User: What chemical problem does this site on the BrnT family toxin from Pseudomonadota pose for a nanobody?

Expert: It mixes greasy side chains, acidic groups and exposed loop backbone. A binder has to cover the hydrophobic parts without leaving polar groups buried and unpaired. A computational model judges predicted interfaces here, so structures and binding changes alike are calculated, not measured.

User: Here are the sequences, numbered sequentially rather than by an antibody scheme.

Target: MSRTLSSLNIGYDPVKHERNTLQRNIPFSMVSAFEFDSALIVVDDRQDYGEIREAAIGFIGERVHVLIFTIRAETLWVISLRKANKREIRRYVDYLEEND

Starting nanobody: QVQLVESGGGLVQAGGSLRLSCAASGSSGRPLRMGWYRQAPGKQRELVAAITITGIIDYADSVKGRFTLSRDNAKNTVYLQMNSLKPEDTAVYYCNVEYSSSYWGQGTQVTVSS

Modelled complex:
């Protein structure tokens, strides 16, 4: 058994990427550092998007983020990326403690 | 940390069937993508079939209609049902699981005799 860096490509809408960078100081390219191995990932069913989307709560560096994404073939498509709020951080800490 | 348990390879006559299994375990979250690649001697490793966390399945053209990938989400396990096997399917089949890193099984030999 062996490990390598993930082979998934990162895709996103460049207009949304630029807007997120300007408004939140969080470029979508930061997803390359998102820690999926320990993330809490659930289906994002807040709306019928015509496709299945996932919500991931996890770390980028020392900060907890919420990533909305989907995967098409070998590409992870970033739909939104922001810092987690207090409630989401608490939910994620509880998840980590349950899996400790 | 992440552990992969592969099973199901072997020797089979052309036209026969095999079923491969790969279970991912550990304290990790849900895999982003799971599937199978294969490598025949002197050739590059190629995708056979993979399923994403959202349930989208991708097959190599050479196996469509003959191979079926399925997943048990509760067990983080994927199954590859290989039907109508041909000698050209002979290869080492590798389980692949994607998280932040890419994890690869040790490989299992599938040999299809005429």
């Amino acid at each position: 058994m062996s490990r390598t860096l993930s082979s998934l490509n990162i895709g996103y809408d460049p207009v949304k990427h630029e807007r997120n960078t300007l408004q939140r100081n969080i470029p979508f390219s930061m997803v390359s550092a998102f820690e999926f191995d320990s993330a809490l990932i659930v289906v994002d069913d807040r709306q019928d998007y015509g496709e299945i989307r996932e919500a991931a709560i996890g770390f980028i560096g020392e900060r907890v983020h919420v990533l909305i994404f989907t995967i098409r073939a070998e590409t992870l498509w970033v739909i939104s990326l922001r810092k987690a709020n207090k409630r989401e951080i608490r939910r994620y800490v509880d998840y980590l403690e349950e899996n400790d | 940390q992440v552990q992969l348990v592969e099973s199901g390879g072997g020797l089979v006559q052309a036209g026969g069937s095999l079923r491969l299994s790969c279970a991912a375990s550990g304290s990790s979250g849900r895999p982003l993508r799971m599937g199978w690649y294969r490598q025949a001697p002197g050739k590059q490793r190629e995708l056979v079939a993979a399923i994403t966390i959202t349930g989208i399945i991708d097959y190599a053209d050479s196996v469509k209609g003959r191979f079926t990938l399925s997943r048990d989400n509760a067990k983080n396990t994927v199954y590859l049902q290989m039907n109508s096997l041909k000698p050209e399917d002979t290869a080492v089949y590798y389980c692949n699981v994607e998280y932040s890193s890419s994890y690869w099984g040790q490989g299992t030999q599938v040999t299809v005799s005429s």

Each mutant is compared with the baseline, the best design so far. What does p.Ser102Gln, in the binder's CDR3, do to affinity?

Expert: Raises it, as predicted. Serine pairs backbones with target Thr4 and rests against Ser6. Glutamine keeps both contacts, adds a hydrogen bond to the target's Leu5 backbone and reaches Ser7. Its longer polar arm probably suits this exposed stretch of chain. This mutant becomes the baseline.

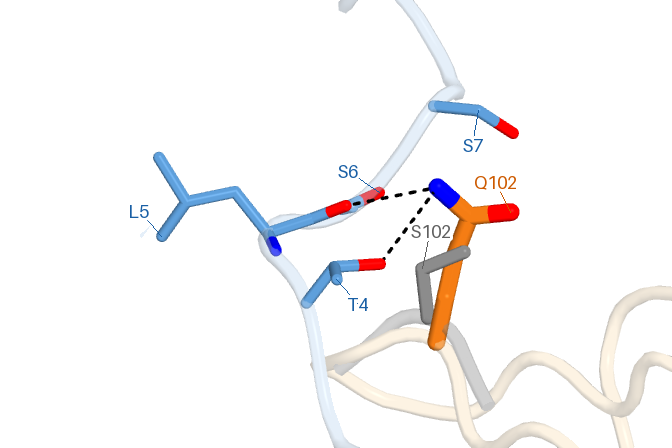
Substitution p.Ser102Gln beside target Thr4, Leu5, Ser6 and Ser7, with the old side chain gray, the new one orange and target residues blue. Each close-up shows one of several predicted models, with close polar atoms joined by dashes; a bond that most other predictions lack is treated as absent in the text.

User: Should p.Glu98Leu, also in CDR3, be avoided?

Expert: Yes, predicted binding drops sharply. Glutamate hydrogen-bonds to target Ser6 and Ser7 and to the backbone of Ser7 and Leu8. Leucine's side chain cannot accept those bonds, which may be why no reliable complex emerges.

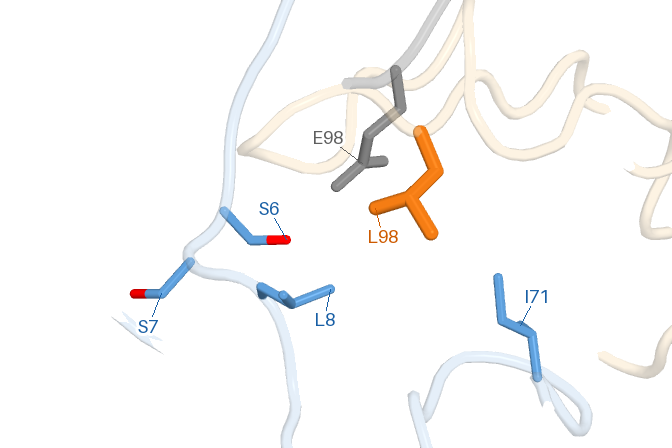
Substitution p.Glu98Leu near target Ser6, Ser7, Leu8 and Ile71.

User: Does p.Tyr103Trp, further along CDR3, push affinity up or down?

Expert: Neither, the model suggests. Tyrosine lies against target Arg3 and hydrogen-bonds to Asp37. Tryptophan keeps only the Arg3 contact, so a large aromatic ring may be enough here. The baseline keeps tyrosine.

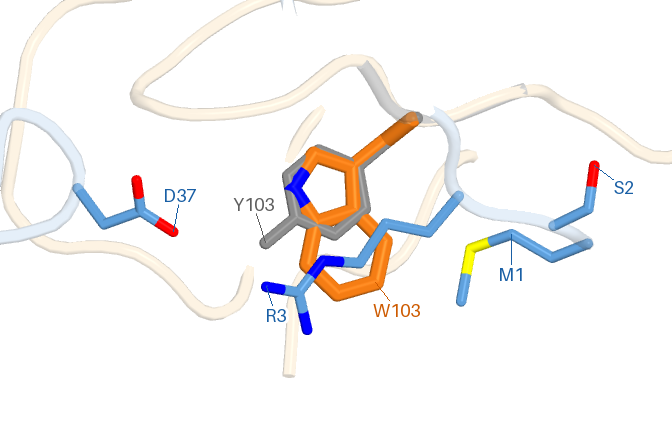
Substitution p.Tyr103Trp near target Met1, Ser2, Arg3 and Asp37.

User: What does p.Tyr99Arg in CDR3 do?

Expert: It greatly reduces predicted affinity. Tyrosine leans on target Phe36 and Asp37, whereas the arginine mutant has no convincing docked arrangement. Despite the nearby acid, a charged group seems a poor replacement for that nonpolar surface.

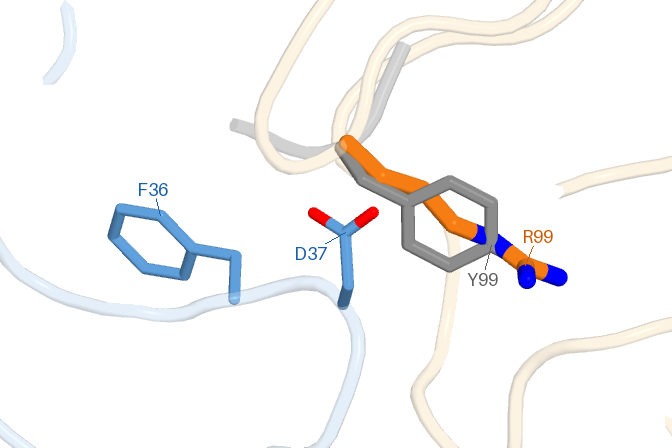
Substitution p.Tyr99Arg, overlaid on the baseline pose, beside target Phe36 and Asp37.

User: Should p.Ser101Arg, in the same loop, be avoided?

Expert: Yes, modelled binding falls. Serine touches target Arg3, while arginine loses that contact and only grazes Asp37. The added bulk and charge apparently find no useful partner.

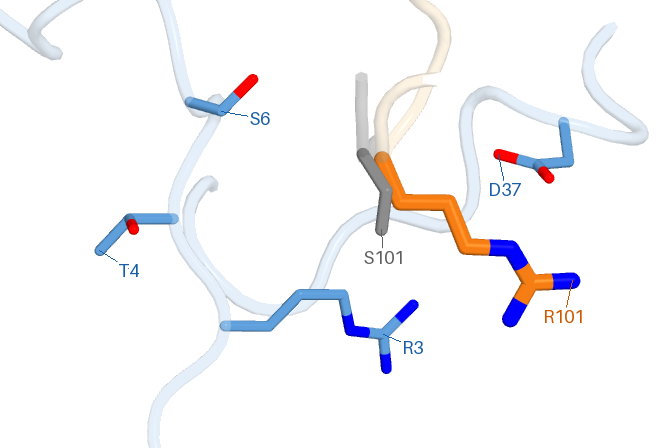
Substitution p.Ser101Arg near target Arg3, Thr4, Ser6 and Asp37.

User: Which way does p.Gly29Ser, in CDR1, move affinity?

Expert: Up, by prediction. Glycine makes a backbone hydrogen bond with target Asp37. Serine instead bonds to the backbone of target Phe36 and Ala39, touches Ser38, and uses its own backbone to bond with Tyr95. A small hydroxyl side chain seems well matched to this loop's exposed peptide groups. The substitution joins p.Ser102Gln in the baseline.

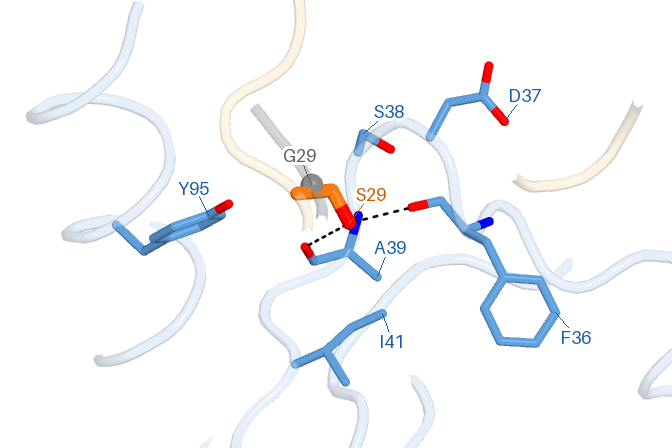
Substitution p.Gly29Ser among target Phe36, Asp37, Ser38, Ala39 and Tyr95.

User: Back in CDR3, what does p.Ser101Glu do to affinity?

Expert: Lowers it steeply in the model. In this baseline, serine hydrogen-bonds to target Arg3. Glutamate might have paired with that arginine, but it makes no lasting target contact. The binder also loses contacts from Gln102 to target Ser7 and from Tyr103 to target Met1, suggesting a wider disturbance.

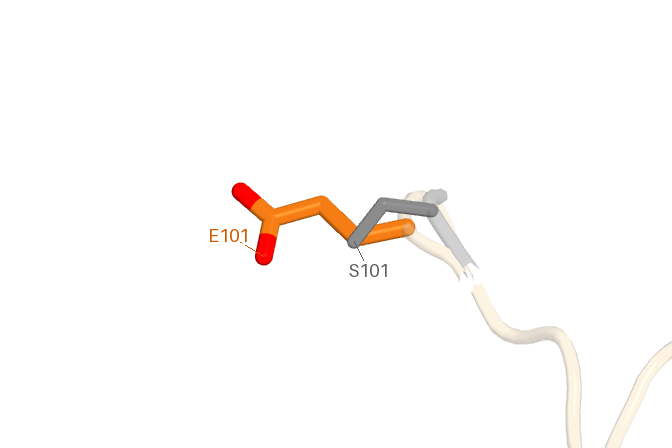
Substitution p.Ser101Glu, with the old binder overlaid on the new pose and no target residue close enough to draw.

User: Should p.Gln102His be avoided?

Expert: No, it boosts predicted binding. Glutamine hydrogen-bonds to target Thr4 and the Leu5 backbone. Histidine gives these up, settling against Leu5 and hydrogen-bonding to Ser7. Its ring offers both a flat face and polar nitrogens, which may suit that pair, though new contacts elsewhere, such as binder Leu32 with target Leu76, could contribute. The baseline now carries Ser29 and His102.

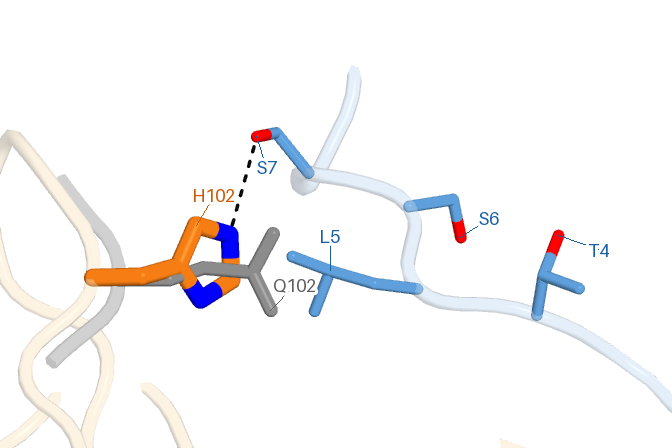
Substitution p.Gln102His beside target Thr4, Leu5, Ser6 and Ser7.

User: Does p.Tyr99Met push affinity up or down?

Expert: Neither direction, as computed. Methionine stays against target Asp37 but loses tyrosine's contact with Phe36. A flexible, uncharged chain can apparently stand in for the ring. Tyrosine stays.

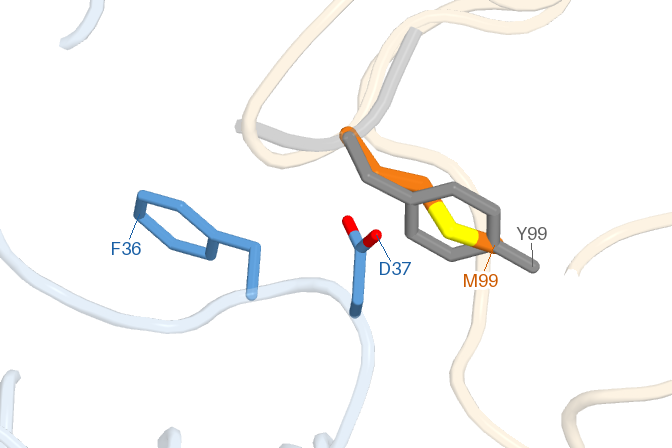
Substitution p.Tyr99Met beside target Phe36 and Asp37.

User: What is the effect of p.Tyr103Leu?

Expert: A large predicted loss. Tyrosine now both touches and hydrogen-bonds to target Asp37, and with leucine the model finds no dependable fit. Tryptophan did without that bond in an earlier baseline, so the missing ring may matter more than the missing hydroxyl.

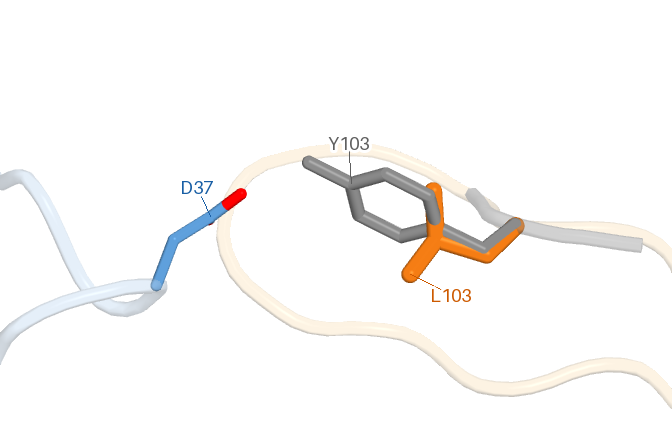
Substitution p.Tyr103Leu, overlaid on the baseline pose, near target Asp37.

User: Should p.Glu98Asp be avoided?

Expert: Yes, expected binding falls heavily. Glutamate now lies against target Leu8 and hydrogen-bonds to its backbone. Aspartate keeps the charge but yields no trustworthy complex, perhaps because it is one carbon too short.

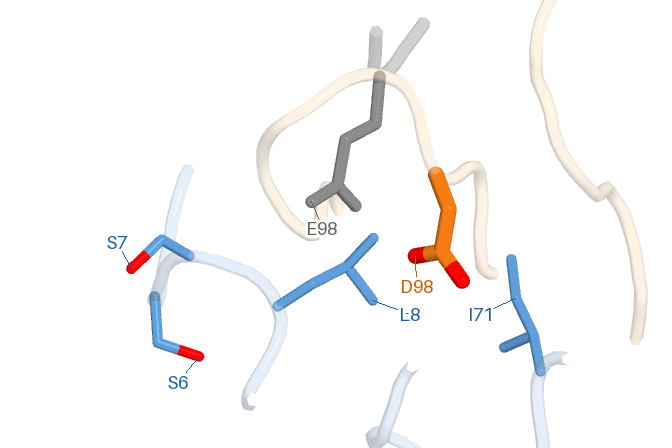
Substitution p.Glu98Asp near target Ser6, Ser7, Leu8 and Ile71.

User: Is affinity higher or lower with p.Thr54Leu in CDR2?

Expert: Far lower, by prediction. Threonine nestles against target Ile52 and Ile71, while leucine leaves the binding arrangement uncertain. The neighbours are hydrophobic, but there may be no room for a larger side chain.

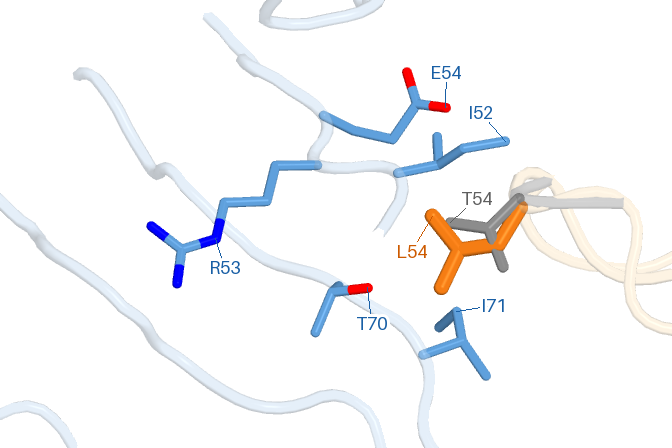
Substitution p.Thr54Leu, overlaid on the baseline pose, near target Ile52, Glu54 and Ile71.

User: What does p.Tyr103Asn do to affinity?

Expert: Cuts it severely in the model. Tyrosine's contacts with target Asp37 give way to no credible complex. Asparagine can donate hydrogen bonds but is short and has no ring, which again points to aromatic bulk.

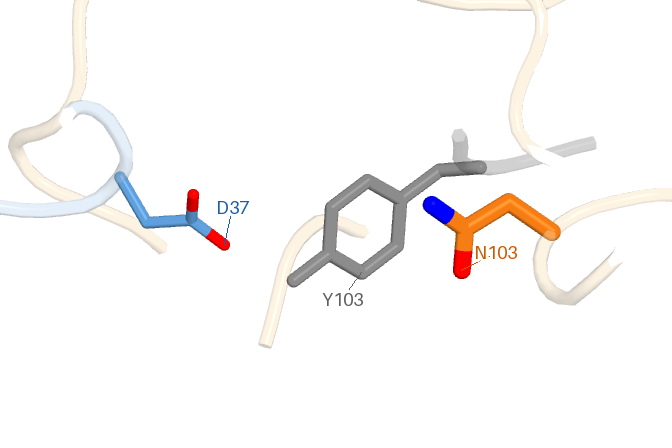
Substitution p.Tyr103Asn, overlaid on the baseline pose, near target Asp37.

User: Should p.Glu98Thr be avoided?

Expert: Yes, predicted binding is much weaker. Threonine only brushes target Leu8 and loses glutamate's bond to its backbone. Binder Arg33 also loses its bond to the target's Ser6 backbone. Together with leucine and aspartate, this suggests the position needs both reach and a hydrogen-bond acceptor.

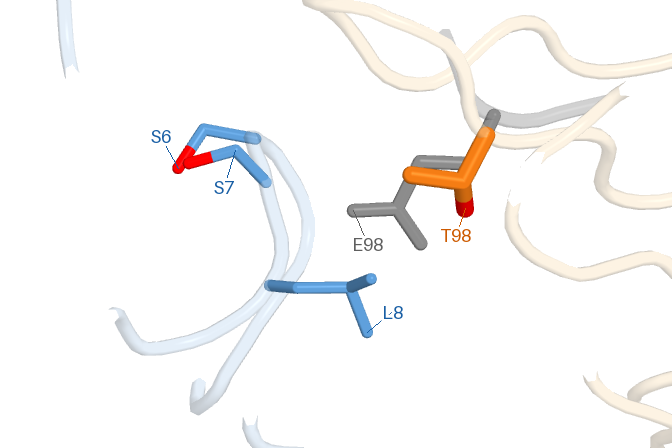
Substitution p.Glu98Thr near target Ser6, Ser7 and Leu8.

User: Does p.Tyr99Ile move affinity up or down?

Expert: Down a long way, as modelled. Isoleucine touches target Phe36 and Asp37 just as tyrosine does, so these contacts don't explain the drop. Branching close to the backbone, which tyrosine and methionine lack, might strain the loop.

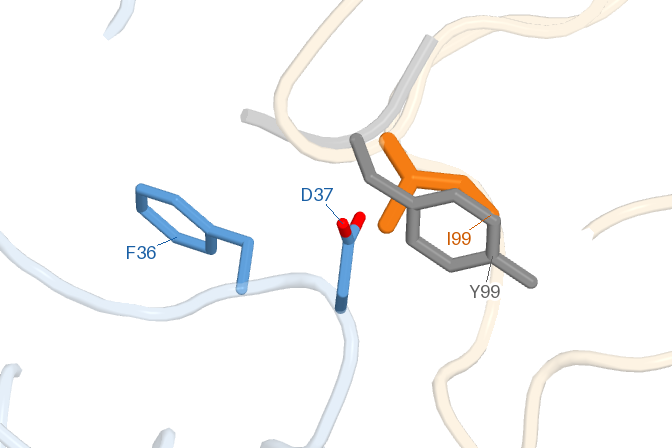
Substitution p.Tyr99Ile beside target Phe36 and Asp37.

User: And what does p.Ser101Lys do?

Expert: It leaves predicted affinity about the same. Serine now only skims target Asp37, and lysine has no persistent partner, so little is lost. The contacts don't show why lysine is tolerated when arginine and glutamate were not, though the baselines differ. Serine stays.

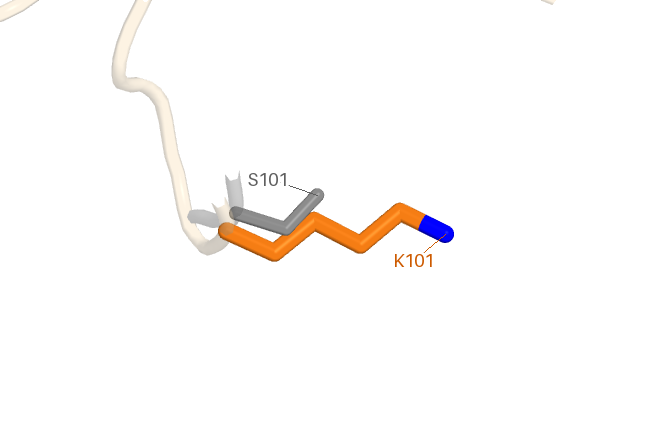
Substitution p.Ser101Lys, with no target residue close enough to draw.

User: Should p.Asp58His, in CDR2, be avoided?

Expert: Yes, computed binding drops sharply. Aspartate forms a salt bridge with target Arg3 but also sits near the like-charged Glu74. With histidine, no well-defined complex appears. Losing the bridge probably outweighs any relief from repulsion.

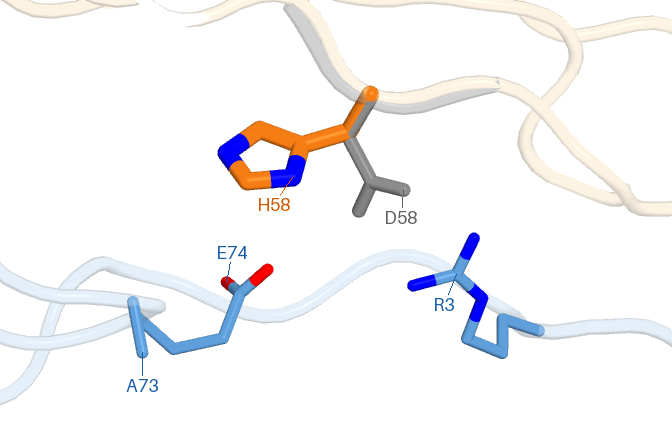
Substitution p.Asp58His, overlaid on the baseline pose, near target Arg3, Ala73 and Glu74.

User: Which design comes out best overall?

Expert: The one with p.Gly29Ser+p.Ser102His, reached by way of glutamine at 102. It is predicted to bind far better than the start, with a confidently modelled interface.

Final nanobody: QVQLVESGGGLVQAGGSLRLSCAASGSSSRPLRMGWYRQAPGKQRELVAAITITGIIDYADSVKGRFTLSRDNAKNTVYLQMNSLKPEDTAVYYCNVEYSSHYWGQGTQVTVSS

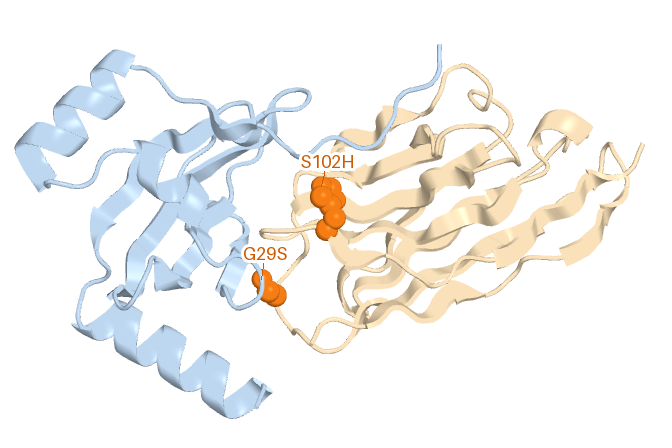
The whole final complex, with the target pale blue, the binder pale orange and side chains that differ from the start shown as orange spheres.

User: So what does this target want from a binder?

Expert: The predictions favor polar partners for its exposed loops. Binder Ser29 bonds to the backbone around target Phe36 and Ala39, Glu98 reaches the target's Leu8 backbone, and His102 fits target Leu5 and Ser7. They also favor an aromatic ring at binder position 103, tyrosine or methionine at 99, compact threonine at 54, and Asp58 opposite target Arg3.

Other modelled contacts were never varied. Binder Leu32 and Ile53 cover the hydrophobic patch around target Phe69, Ser100 bonds to target Asp37, and Arg30 and Arg33 pair with target Glu54 and Glu74.

The predictions argue against shortening Glu98 or making it nonpolar, and against leucine or asparagine at 103, arginine or isoleucine at 99, arginine or glutamate at 101, leucine at 54 and histidine at 58.